The target is a cold shock protein from Rubellimicrobium.

Target sequence: MAQKVVCYVIESLDNGPAFAVRQDNDQQVYIPKAQAEELNLVEFDEVEAIIVANTIQPDKTPWFAIKTRRLAGAT

Starting minibinder: QSAAERRLERLARRRAPAVSVDAAFELFHAYREWLRTRSSSAKRRFRRIFRRLLRRYTFRAFRKFLRVVRAVLQ

Every structure and every effect on binding described here is a computational prediction, not a measurement.

Step 1 is Y31R. Per the model, it probably enhances recognition of the target. In binder helix 2, tyrosine rests against target F44. Arginine keeps that contact, adding a salt bridge to target D45 and a hydrogen bond to the target's E43 backbone. A long, positive side chain seems to suit this acidic patch well enough to outweigh losses elsewhere, at binder W34, L66 and R70. The mutant becomes the working design, on which further mutations are tried.

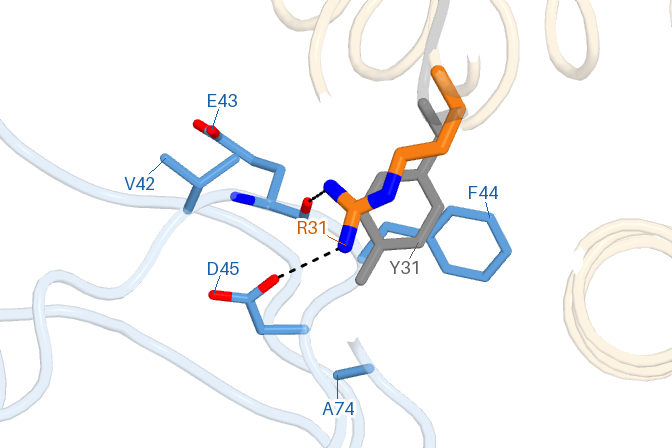
Y31R beside target E43, F44 and D45, with the old side chain gray, the new one orange and target residues blue. Dashes in these pictures mark polar contacts in a single prediction; the text follows the consensus of the predictions, so the two can differ.

Step 2, K43V/L66V, shifts predicted binding very unfavorably. Binder K43 in helix 3 lies against target V42, and binder L66 in helix 4 against target F44. With both shortened, the binder has no reliable placement. Valine may lack the reach and is less comfortable in helices, but neither mutation can be blamed alone. Both are discarded.

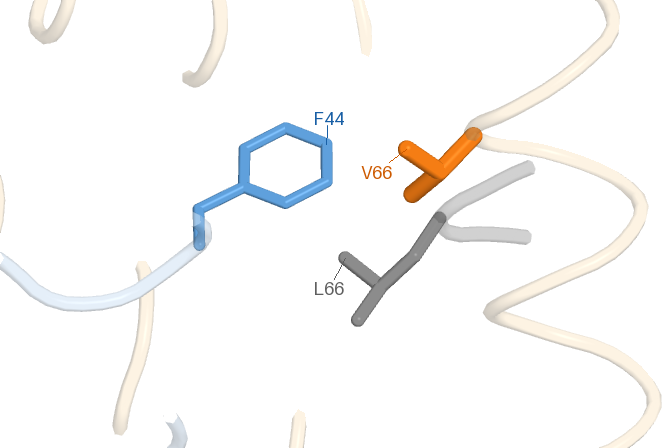
L66V near target F44, overlaid on the earlier design's pose.

In step 3, what Q74N produces is essentially unaltered predicted binding. The binder's terminal glutamine only grazes target G73, and asparagine finds no lasting partner, so little seems at stake. Q74 stays.

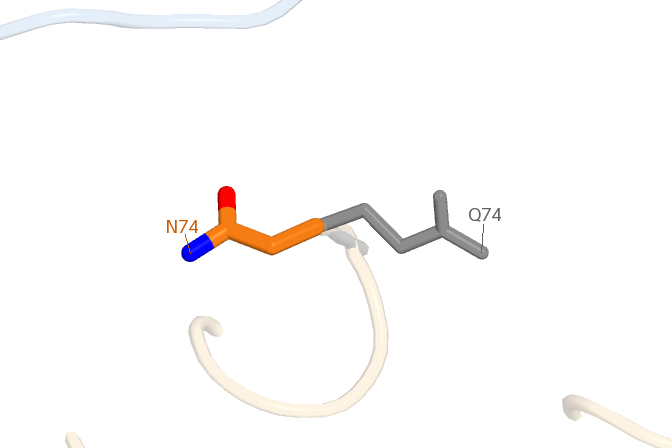
Q74N, with no target residue close enough to draw.

Computed for step 4, R38T/R47S: weaker binding to the target. Binder R38, in a loop, merely brushes target T75. R47, in helix 3, forms salt bridges with target D14 and E43 and a hydrogen bond to the target's S12 backbone. The mutant's position is uncertain. Losing R47's charge and reach is the likelier cause, though the pair does not isolate it. Both arginines stay.

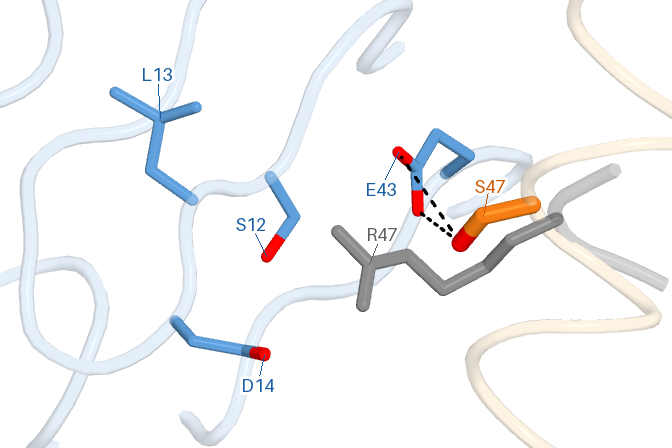
R47S near target S12, D14 and E43.

Following F46Q in step 5, predicted affinity increases greatly. Phenylalanine in binder helix 3 lies across target V42, E43 and F44, whereas glutamine hydrogen-bonds to the E43 backbone. Binder L27, W34 and L35 also gain contacts with target F44, V42 and T75, respectively. The slimmer, polar residue plausibly satisfies a backbone group while letting helix 2 settle closer. F46Q joins the working design.

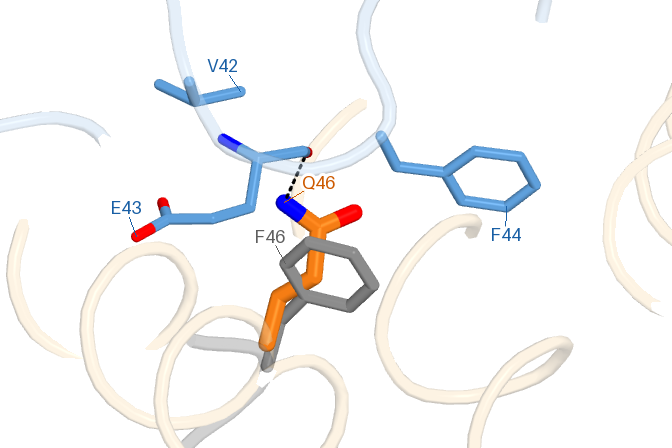
F46Q beside target V42, E43 and F44.

Step 6 is V69I, which per the model probably leaves recognition intact. Either side chain touches target F44 from helix 4, and the extra carbon finds no new partner. V69 is retained.

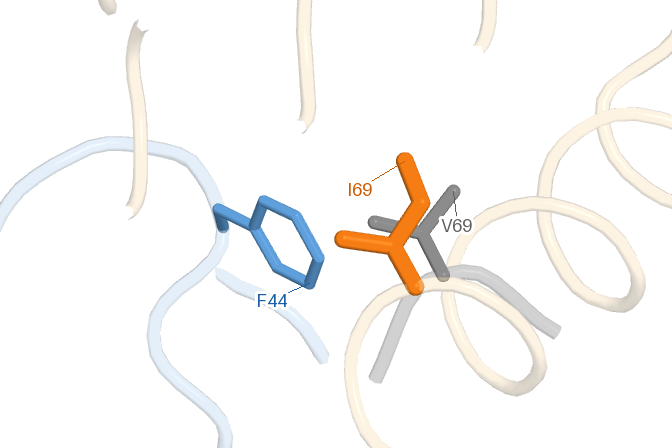
V69I beside target F44.

In step 7, F59M, when placed in the working design, favorably shifts predicted binding. Like phenylalanine, methionine at this helix 4 position meets target V21 and D26. Its flexibility may allow a better local fit, since binder R63 gains a hydrogen bond to the backbone of target N25. F59M is carried forward.

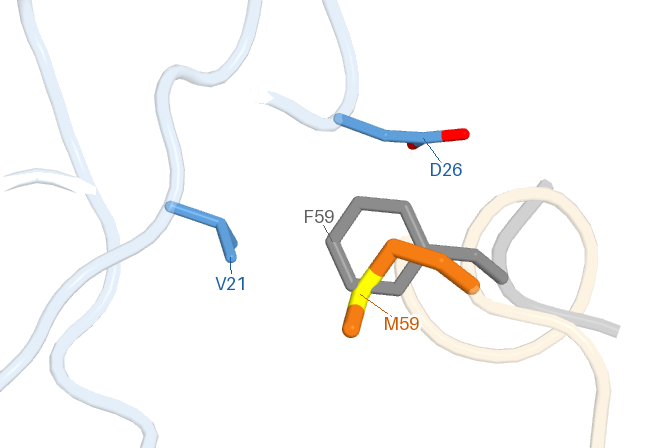
F59M beside target V21 and D26.

What W34Y produces in step 8 is much weaker predicted binding. Tryptophan in binder helix 2 covers target V42, and with tyrosine the model cannot place the binder confidently. The smaller ring probably offers too little nonpolar surface. W34 stays.

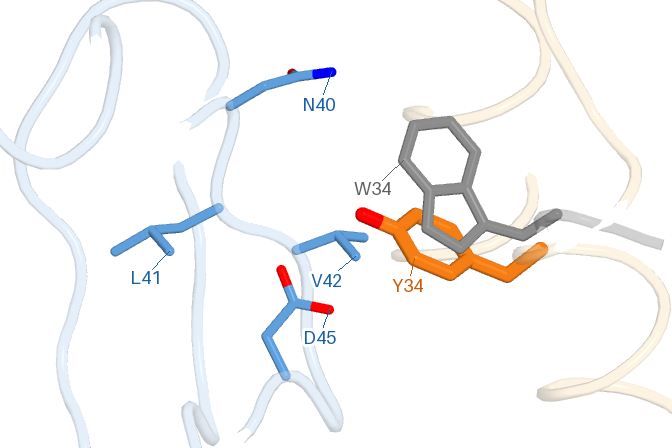
W34Y near target N40, V42 and D45, overlaid on the earlier pose.

Computed for step 9, F50W: much weaker binding. Tryptophan preserves this helix 3 position's packing against target I10, E43 and F44, and even hydrogen-bonds to the I10 backbone. However, binder L54 leaves target I10, and binder R51 and R63 lose hydrogen bonds to the target backbone at S12 and N25. The larger ring may wedge its neighbors away. F50 is retained.

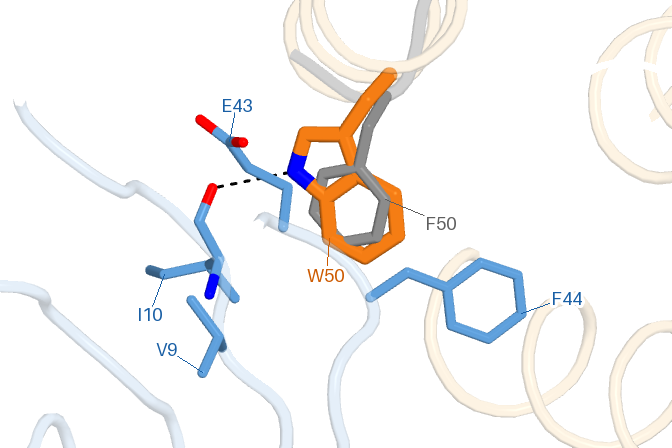
F50W beside target I10, E43 and F44.

Following Q46K/R51K in step 10, predicted affinity decreases sharply. In binder helix 3, Q46 bonds to the backbone of target E43, while R51 pairs with E43's charge and bonds to the target's S12 backbone. The mutant has no dependable pose. Lysine may reproduce neither hydrogen-bonding geometry, but the two effects cannot be separated. Neither mutation is kept.

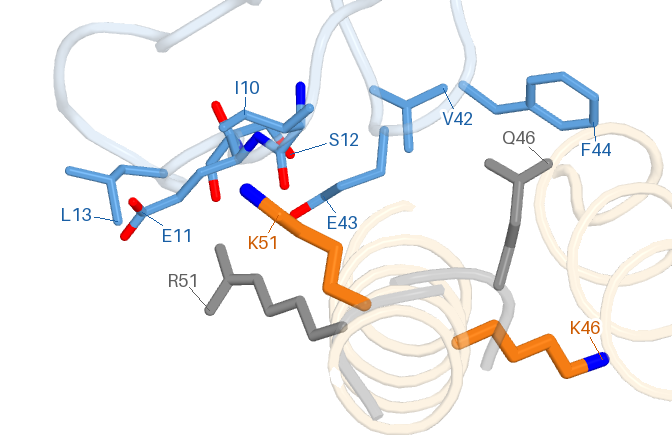
Q46K/R51K near target S12, E43 and F44, overlaid on the earlier pose.

Step 11 is Q46N. Per the model, it probably impairs recognition severely. Asparagine still hydrogen-bonds to the backbone of target E43, so the contacts do not explain the loss. Being one carbon shorter, it might make that bond under strain. Q46 stays.

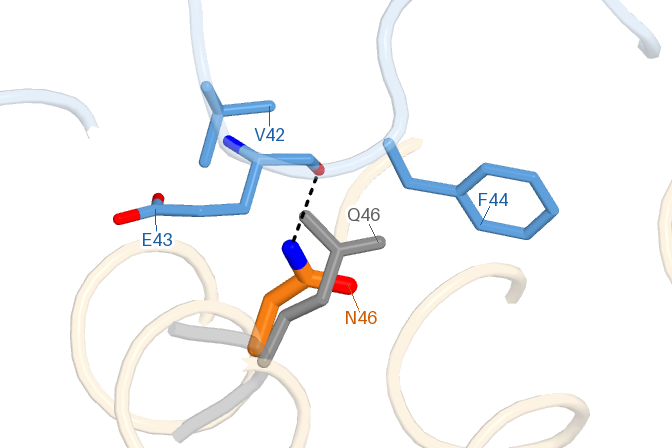
Q46N beside target V42, E43 and F44.

In step 12, R38Q leaves predicted binding about where it was. Neither side chain holds the target steadily from this loop. Binder R31 gains a hydrogen bond to the backbone of target A74 without evident benefit, and the working design is unchanged.

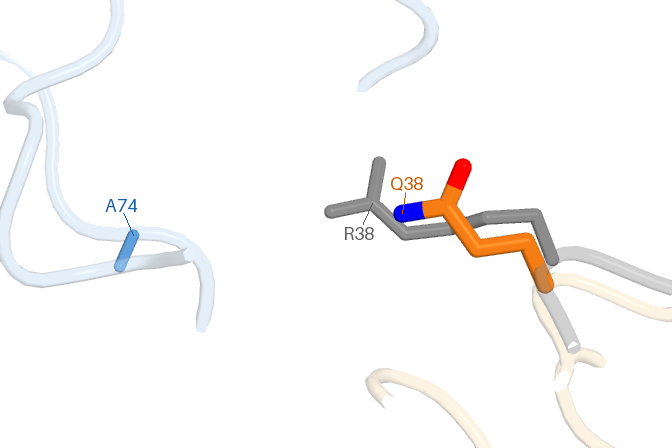
R38Q near target A74.

What L66D produces in step 13 is much weaker predicted binding. Leucine in helix 4 touches target Y8 and F44, while aspartate reaches only F44. Binder R63 loses its bond to target N25, and binder R70 leaves target Y8. New contacts from binder W34, F50 and F62 do not compensate, probably because a charge placed against an aromatic patch is costly to strip of water. L66 remains.

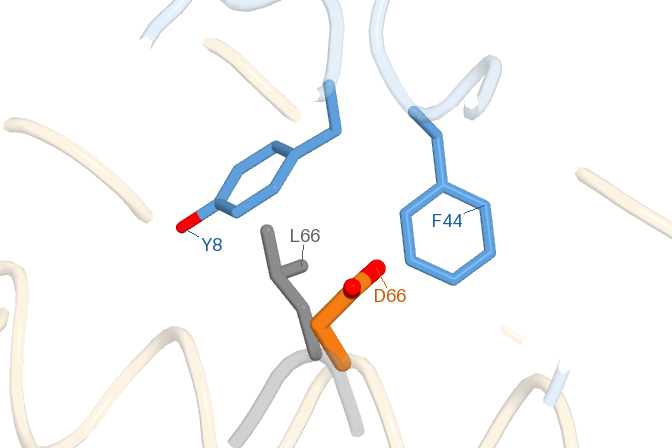
L66D beside target Y8 and F44.

Computed for step 14, L66F/R70P: much weaker binding. Both original binder residues contact target Y8 and F44, and R70 also forms a salt bridge with target E46. No convincing complex emerges for the mutant. Proline removes the charge and probably distorts helix 4, though crowding by phenylalanine could contribute. The pair is dropped.

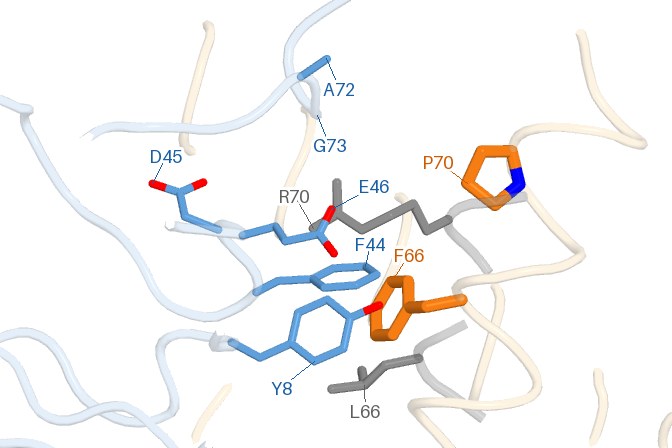
L66F/R70P near target Y8, F44 and E46, overlaid on the earlier pose.

Following R31G in step 15, predicted affinity decreases steeply. Glycine has no side chain to lie against target F44 or pair with target D45, and it may also loosen helix 2. The binder's placement becomes uncertain. R31 stays.

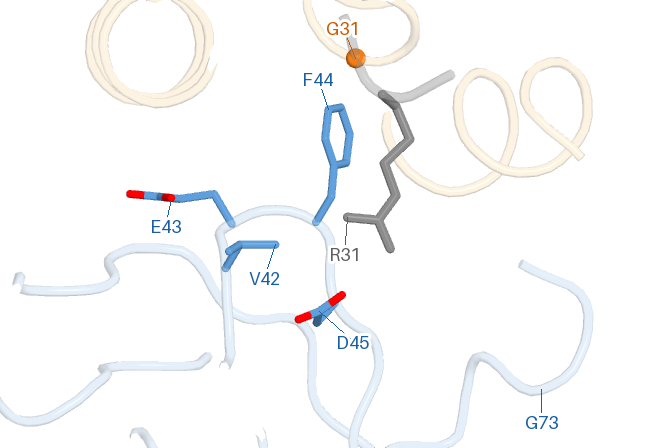
R31G near target E43, F44 and D45.

Step 16 is R51H/R67T, which per the model probably enhances recognition. In helix 3, histidine gives up arginine's salt bridge to target E43 and its bond to the target's S12 backbone. Instead it nestles against target E11 and E43, hydrogen-bonding to the latter. In helix 4, R67 only skims target Y8 and Q23, whereas threonine hydrogen-bonds to Y8 through both backbone and side chain. These compact polar contacts apparently outweigh losing binder R47's bond to target S12 and binder L54's contact with target I10. Either mutation could be responsible, and both enter the working design.

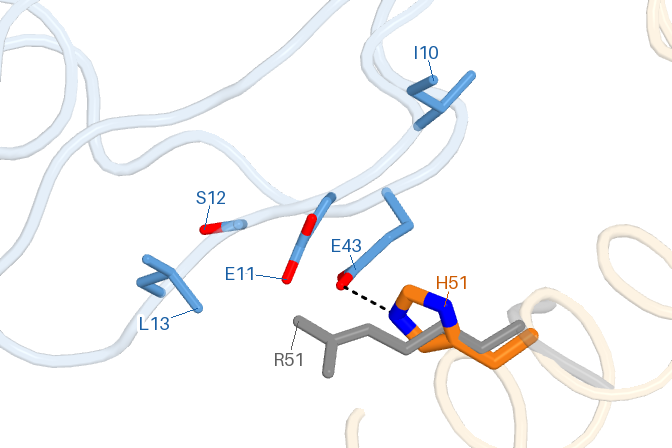
R51H beside target E11, S12 and E43.

In step 17, R47K/R70Q shifts predicted binding very unfavorably. Binder R47 bridges target D14 and E43, while binder R70 lies against target F44 and pairs with target E46. The mutant cannot be placed reliably. Lysine keeps the charge but may not span two acids, and glutamine cannot form a salt bridge. Either loss could matter, and both arginines stay.

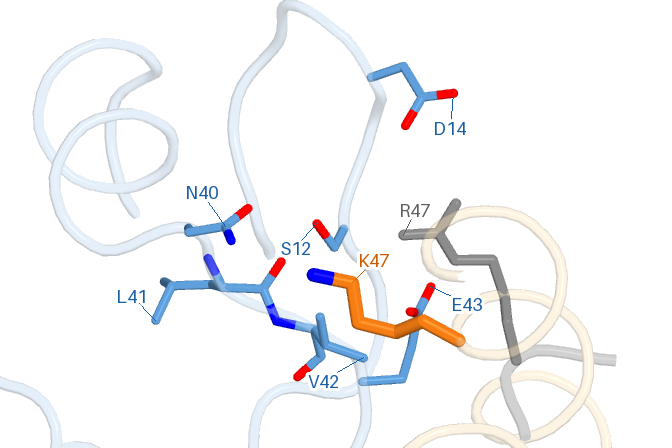
R47K near target D14 and E43, overlaid on the earlier pose.

Step 18 tries W34Y in the updated working design, and what it produces is again much weaker predicted binding. Tryptophan still covers target V42, and tyrosine again leaves the pose uncertain. Seeing this in two backgrounds strengthens the inference that the larger ring matters. W34 is retained.

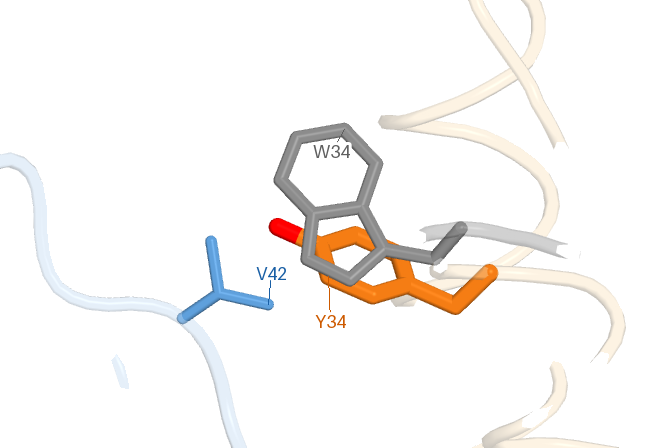
W34Y near target V42, overlaid on the earlier pose.

The best design overall is Y31R/F46Q/R51H/F59M/R67T, with a confidently modelled interface and far better predicted binding than the start.

Final sequence: QSAAERRLERLARRRAPAVSVDAAFELFHARREWLRTRSSSAKRRQRRIFHRLLRRYTMRAFRKFLTVVRAVLQ

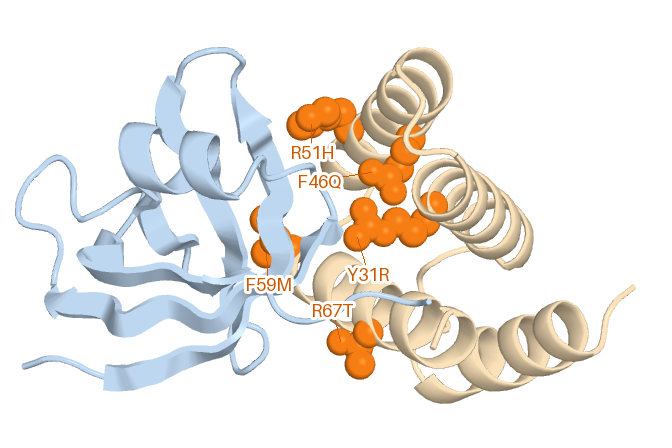
The final complex, with the target pale blue, the binder pale orange and side chains that differ from the start as orange spheres.

The predictions favor a binder that surrounds the target's V42, E43 and F44 with closely fitted packing and polar contacts. For packing, they favor tryptophan at binder position 34 against target V42, phenylalanine at 50 against target I10 and F44, and leucine at 66 against target Y8 and F44. Binder position 69 accepts valine or isoleucine, and methionine suits position 59, beside target V21.

The target's acids are met by arginines at binder positions 31 (to D45), 47 (to D14 and E43), 63 (to D26) and 70 (to E46), although only position 31 is tested alone. Glutamine is favored at binder position 46, bonding to the target backbone. Binder H51 and T67 are favored as a pair, bonding to target E43 and Y8.

The predictions argue against removing those arginines, shrinking the ring at 34, enlarging the ring at 50, shortening glutamine at 46 or putting an acid at 66. Glycine and proline in the contacting helices also look unfavorable. At this interface, even a chemically conservative mutation can carry a large predicted cost.